The target was shikimate kinase from an Actinomycetes bacterium.

Target sequence: MSASSSLVLVGLMGAGKSSVAAELANKASLRHLDTDRMIEASTGASVADLFAAEGEEAFRSLEFVALKEALASKERVVISTGGGIVTHDDARLLLEEHAPVVFLDVSVPVALERIGENAHERPLLGEDPFFSLTVLDRHRRLFYERVADLTMNVDEKSVEEIADQILERVGSSS

Starting minibinder sequence: MSKEKIKELERKMFSAGESVGEKHGEDAEMKIFAILYRFVSVSDKEKKKKILKEFLHALKPYPDELEAILSFLQ

Structure prediction before any mutation:
Amino acid sequence: MSASSSLVLVGLMGAGKSSVAAELANKASLRHLDTDRMIEASTGASVADLFAAEGEEAFRSLEFVALKEALASKERVVISTGGGIVTHDDARLLLEEHAPVVFLDVSVPVALERIGENAHERPLLGEDPFFSLTVLDRHRRLFYERVADLTMNVDEKSVEEIADQILERVGSSS
Amino acid sequence: MSKEKIKELERKMFSAGESVGEKHGEDAEMKIFAILYRFVSVSDKEKKKKILKEFLHALKPYPDELEAILSFLQ
């Protein structure tokens, strides 16, 4: 049986949240909502510019609003979130109350490989992306684990394989 | 402080966080790593100095880990 609730993907940058969400949406004939794209559409500015201009706290508040709007969708959707959503206390509480939330669990080396040569341009990674992402993983992992109903290791799996496994697990009666 | 010395400091801060986690649990570890993440996320040396002070303050309950950082800073 498929789940009746919208699917929410969380995880570190480089985990493939947007790609996996798009594949899930395609396979399940659902819409895909990405909270970063929602913020950009509503504000007319890029996520990078908003973070630089408004700061982290204000940006996390925009993420929380976007998550609430996505979850308020009248139709089932697949929601991909930014990696930092779980650091916002109210967003984390909302995610803990929702099902299913899927944590895409990626190792740091694989995450960096997937981010690619543009890792230095990410506002949160700085000059040493491997070390920064390792620290970020240690900071956020407990939050991801606490909100998740399902944890999916993604290191050695294609986007299609990950999407298939999520649908199999979410579709079971439990 | 040189870029190389800052990198060495960051590794010692990381080791301190690991040690806190091993001895005192995941919630303590997560709080220490939150401050370390802020330290590694800024390039401005004055901002790094302020965050380092916060990190040392957060280590006050953990004297072995605090001492390791203070010894490096001499």

None of these binders was made or tested; all structures and binding effects are predictions.

The first step was E26K, in the binder's second helix, where the glutamate lay against target L142. The substitution was a predicted gain for binding and became part of the current lead. The lysine kept the L142 contact, so the benefit may have come from placing a positive charge near target E145.

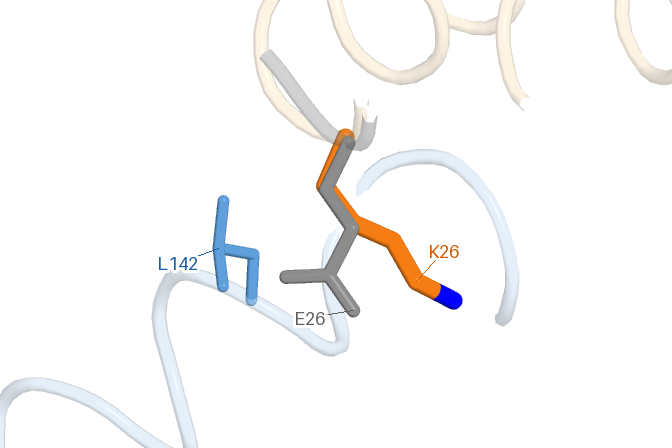
E26K beside target L142, with the old side chain in gray, the new one in orange and the target in blue. Each close-up shows one of several predicted models, with close polar atoms joined by dashes; the discussion ignores those that don't recur across predictions.

Next came K3R, in the first helix, where the lysine only grazed target E127. Applied to the current lead, it was binding-neutral in the model. The arginine formed a salt bridge with E127, but such a pair may be worth little where water competes for both charges. The lysine stayed.

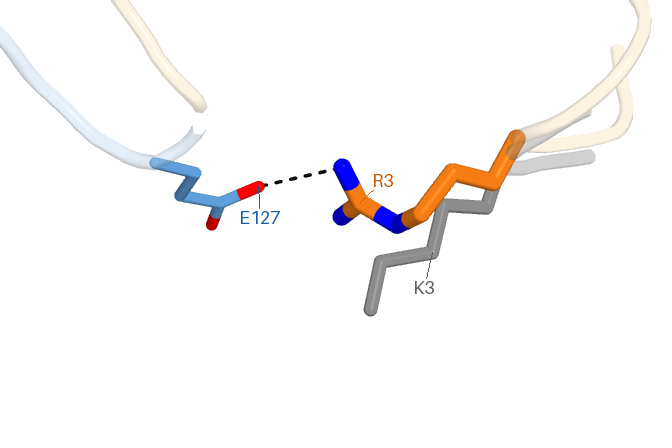
K3R with target E127.

Y37W replaced a second-helix tyrosine that rested on target V135 and L136. Our calculations indicated that it favored complex formation, and it joined E26K in the current lead. The tryptophan kept both contacts and also reached target L124, S132 and H139. Its larger ring system probably covered this mostly nonpolar patch more completely.

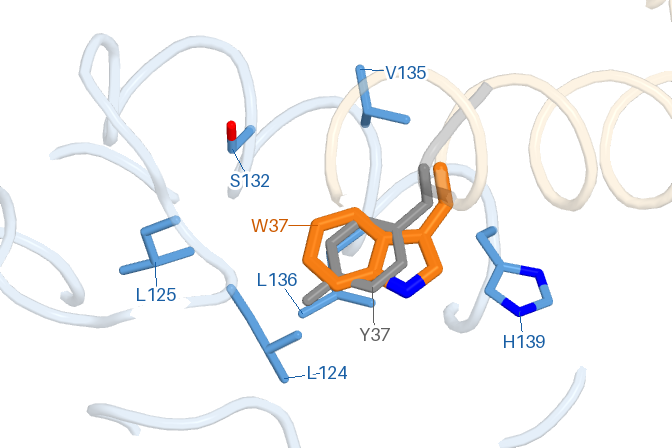
Y37W among target L124, L125, S132, V135, L136 and H139.

M30Y altered a second-helix methionine that touched target L142 and F143. The change seemed to hurt predicted binding and was dropped. The tyrosine kept F143 but traded L142 for target H139, while binder R11 gained a contact with target F131. A rigid, bulky ring may have been harder to accommodate here than a flexible chain.

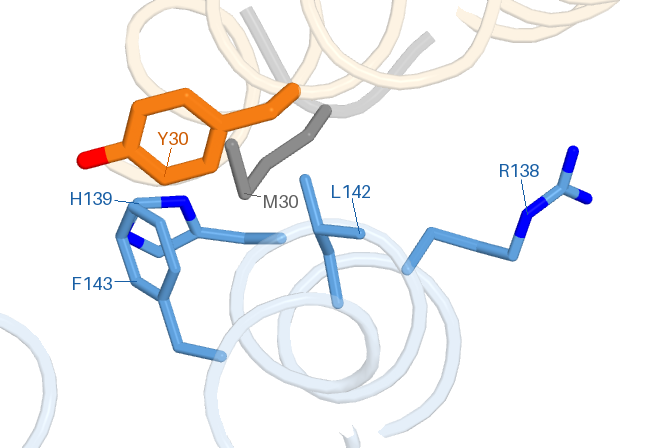
M30Y with target R138, H139, L142 and F143.

In the first helix, F14L replaced a ring that lay across target F131, T134, V135 and R138. This was a computed loss for binding, and the phenylalanine stayed. Leucine touched only F131, which suggested that being hydrophobic was not enough: the side chain also needed the breadth to reach along the target helix.

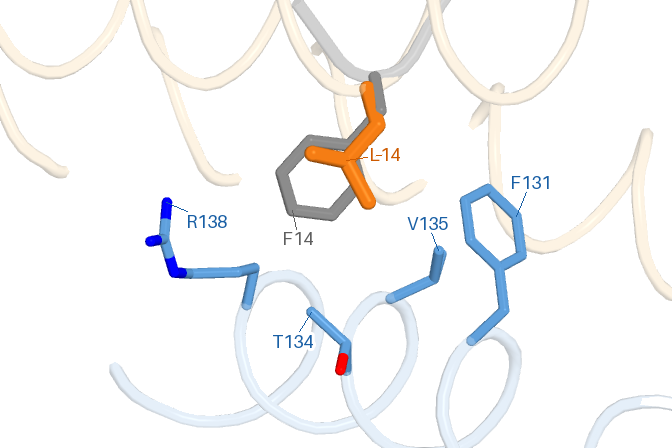
F14L with target F131, T134, V135 and R138.

F33Y added a hydroxyl to a second-helix ring that contacted target V135, R138 and H139. On the current lead it was predicted to be neutral, and it was not kept. The tyrosine hydrogen-bonded to R138 and still touched R138 and H139, but left V135. Binder M30 gained target H139, while binder K26 lost target L142 and binder W37 lost target V135. The gains and losses plausibly cancelled.

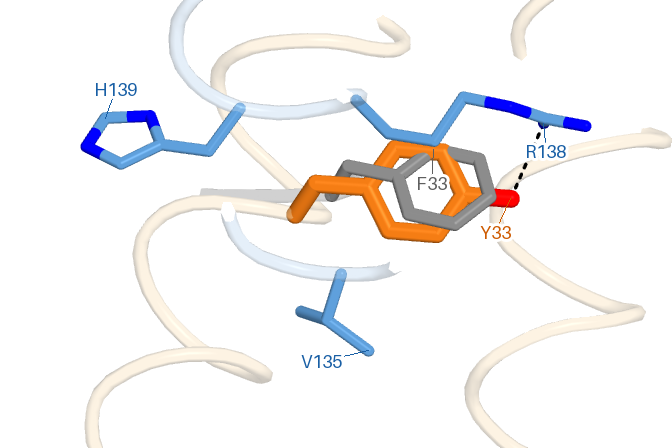
F33Y with target V135, R138 and H139.

Further along the second helix, S41L replaced a serine that sat against target L124. The calculations indicated that it strongly disfavored complex formation, and it was discarded. The leucine only brushed target E56 and L124, although binder R11 picked up target F131. The branched side chain may have fitted poorly where serine sat, but the contacts did not explain so large a loss.

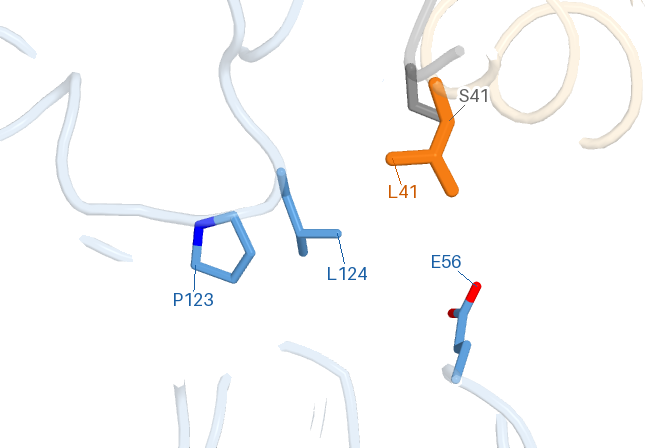
S41L near target E56, P123 and L124.

E18D shortened a first-helix side chain that formed a salt bridge with target R138. The change seemed to do nothing for predicted binding, so the glutamate remained. Aspartate preserved the bridge, and binder R11 again met target F131. The charge apparently mattered more than the length of the chain carrying it.

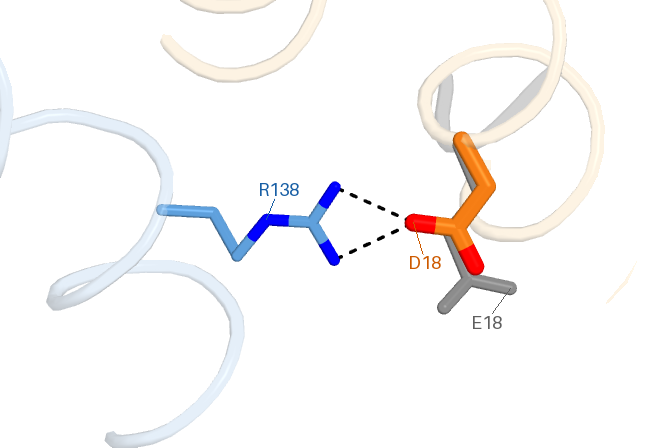
E18D with target R138.

D27E lengthened the second-helix acid paired with target R146. It was modelled as binding-neutral and was not carried forward. Glutamate made the same salt bridge, probably because the flexible arginine could meet a carboxylate at either distance.

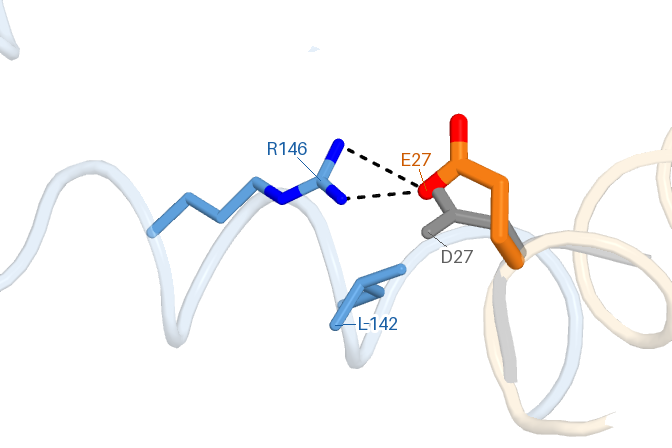
D27E with target L142 and R146.

The next step, L36Y, changed a second-helix leucine in contact with target V135. Applied to the current lead, it heavily disfavored predicted binding and was rejected. The variant could not be placed reliably on the target, so there were no new contacts to interpret. One possibility was that the larger, polar-tipped ring did not fit the space the leucine had filled.

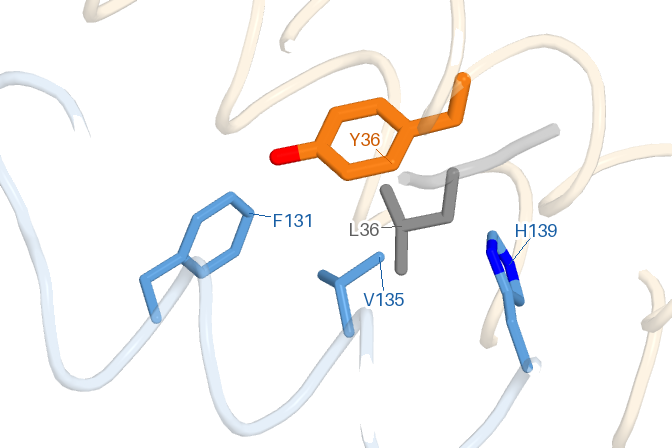
L36Y with target F131, V135 and H139.

S41Y returned to the binder serine beside target L124. Our calculations indicated that it disfavored complex formation, and the serine was retained. The tyrosine lay against L124, and binder E18 added packing against target R138. Since tyrosine cost less than leucine had, size alone could not account for the results; the site probably preferred a small residue, with a flat ring recovering some useful contact.

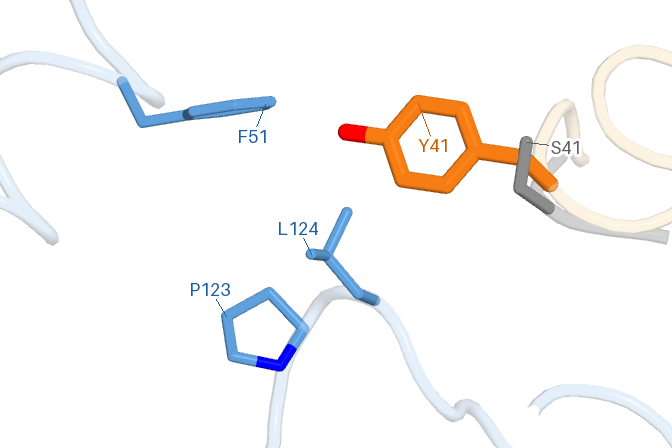
S41Y near target F51, P123 and L124.

D27I put a nonpolar side chain in place of the binder aspartate that bridged to target R146. In the model the change appeared to hurt, and it was set aside. Isoleucine made only glancing contact with target L142 and R146, while binder R11 gained target F131. Given that glutamate had been tolerated, the missing charge pair was the likely cause.

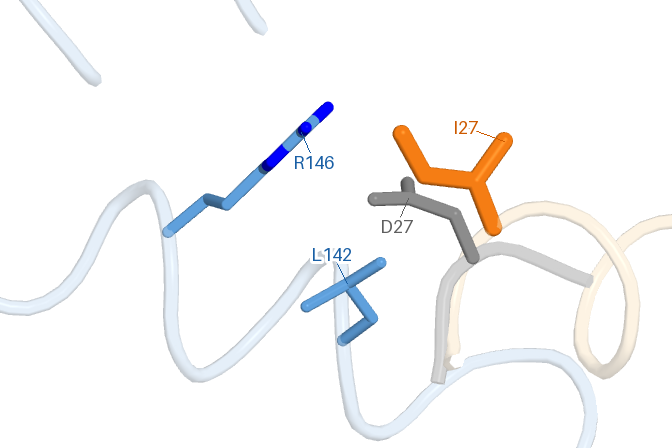
D27I with target L142 and R146.

M30V shortened the binder methionine lying on target L142 and F143. The substitution was neutral for predicted binding, leaving the current lead unchanged. Valine held both contacts, and binder R11 touched target F131. The full length of methionine therefore seemed unnecessary.

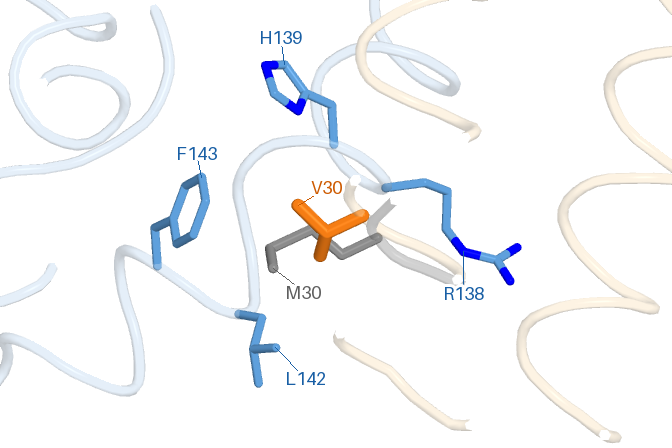
M30V with target R138, H139, L142 and F143.

F33I removed the binder ring that met target V135, R138 and H139. Made on the current lead, it was computed to disfavor binding sharply and was dropped. Isoleucine kept R138 and H139 but lost V135, and binder A34 came away from target H139. New contacts from binder R11 to target F131 and binder E29 to target R138 did not compensate. Tyrosine had also lost V135 without a net penalty, so the aromatic ring itself was probably what mattered.

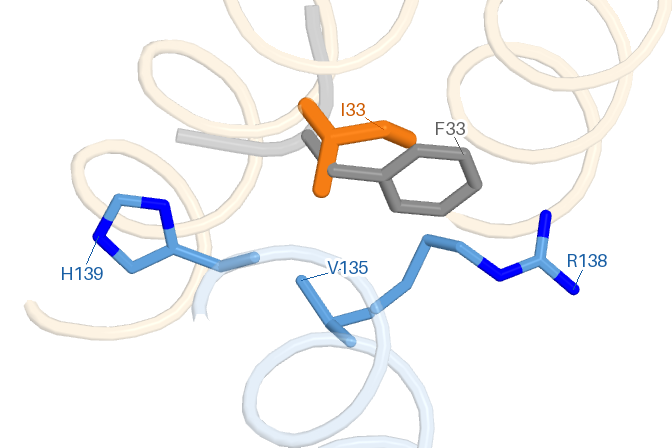
F33I with target V135, R138 and H139.

F14P placed proline in the first helix, at the position spanning target F131, T134, V135 and R138. The change seemed to hurt predicted binding badly and was not kept. No dependable bound arrangement emerged. Proline lacks both the broad aromatic surface and the backbone NH that a helix uses for hydrogen bonding, so it may have distorted the helix as well as removing contacts.

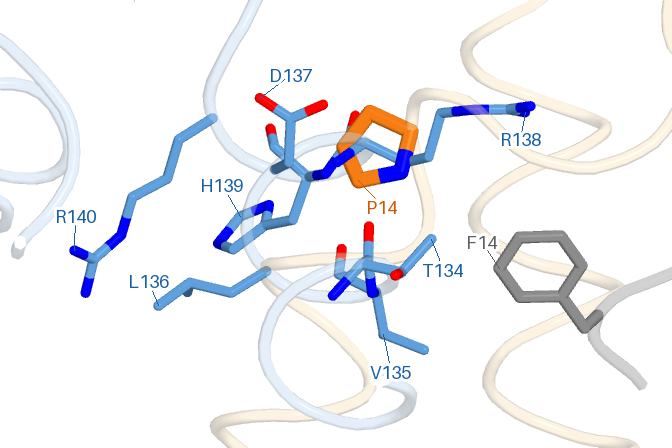
F14P laid onto the earlier design's pose, with target residues T134 through R140.

K26N exchanged the binder lysine resting on target L142 for a shorter, uncharged residue. It was a predicted loss for binding, and the lysine stayed. Asparagine scarcely reached L142. Together with the first step, this suggested that the position benefited from both a long aliphatic stem and a positive tip.

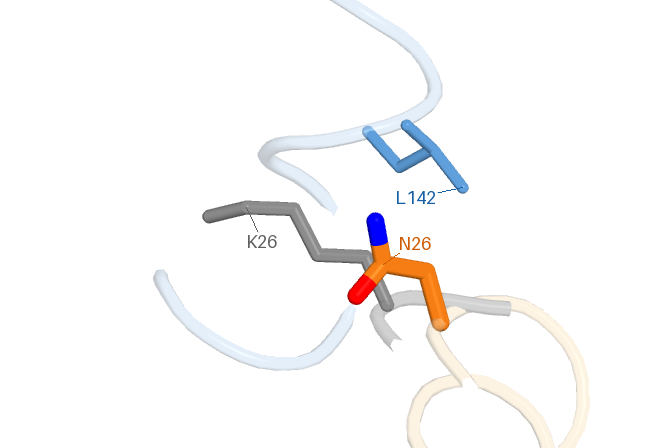
K26N with target L142.

M30S introduced a small polar residue where the binder methionine touched target L142 and F143. Applied to the current lead, it favored binding in the model and was adopted. Serine gave up those contacts and formed hydrogen bonds with target H139, involving backbone atoms on both sides, while binder W37 lost target V135. With tyrosine unfavorable and valine neutral, the likely reading was that this site had limited use for bulk and rewarded a close polar contact.

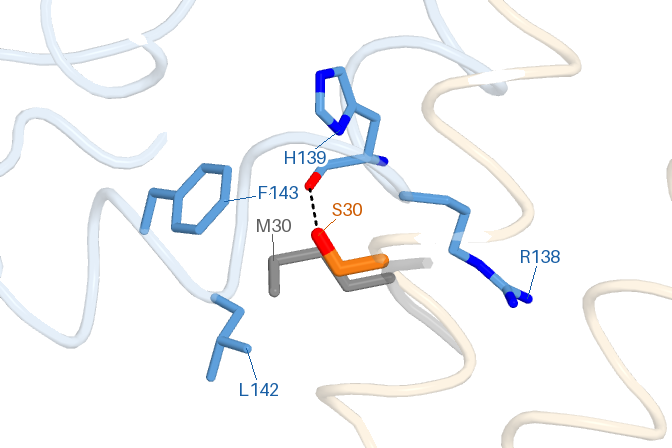
M30S with target R138, H139, L142 and F143.

The best design was E26K+Y37W+M30S. It was predicted to bind far better than the starting design, and its interface was modelled with confidence.

Final sequence: MSKEKIKELERKMFSAGESVGEKHGKDAESKIFAILWRFVSVSDKEKKKKILKEFLHALKPYPDELEAILSFLQ

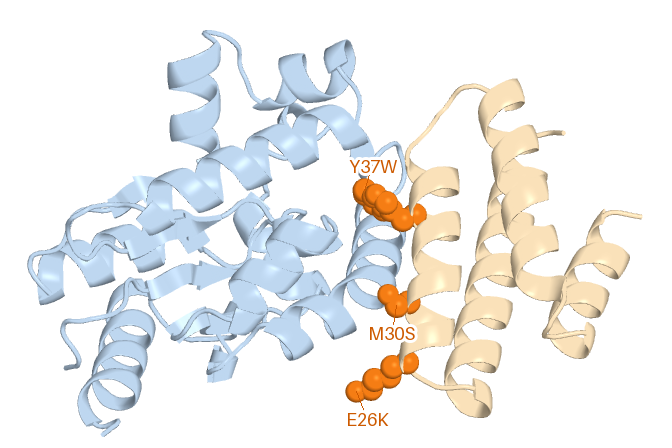
The whole final complex, with the target in pale blue, the binder in pale orange and the substituted side chains as orange spheres.

The predictions favored an aromatic core set against the target helix surface from F131 to H139. Binder position 14 did best with phenylalanine, position 33 accepted phenylalanine or tyrosine, and position 37 preferred tryptophan, which in the final model also reached target L124 and L125. Leucine at binder position 36 and serine at 41 outperformed the replacements tried, and position 30 did best with a small hydrogen-bonding serine facing target H139. Binder E10, A34 and V40 added contacts but were never varied.

Around that core, the predictions favored complementary charges. Lysine suited binder position 26, where in the final model it lay on target L142 and formed a salt bridge with target E145. Either acid served at binder positions 18 and 27, facing target R138 and R146 respectively, and either lysine or arginine served at position 3, near target E127. The final salt bridges from binder R11 to target D128 and from binder E29 to target R138 were not probed by substitution. The binder changes to avoid, on these predictions, were removing the aromatic ring at 14 or 33, putting proline at 14, placing tyrosine at 30 or 36, enlarging 41 to leucine or tyrosine, shortening 26 to asparagine, and trading the acid at 27 for a nonpolar side chain.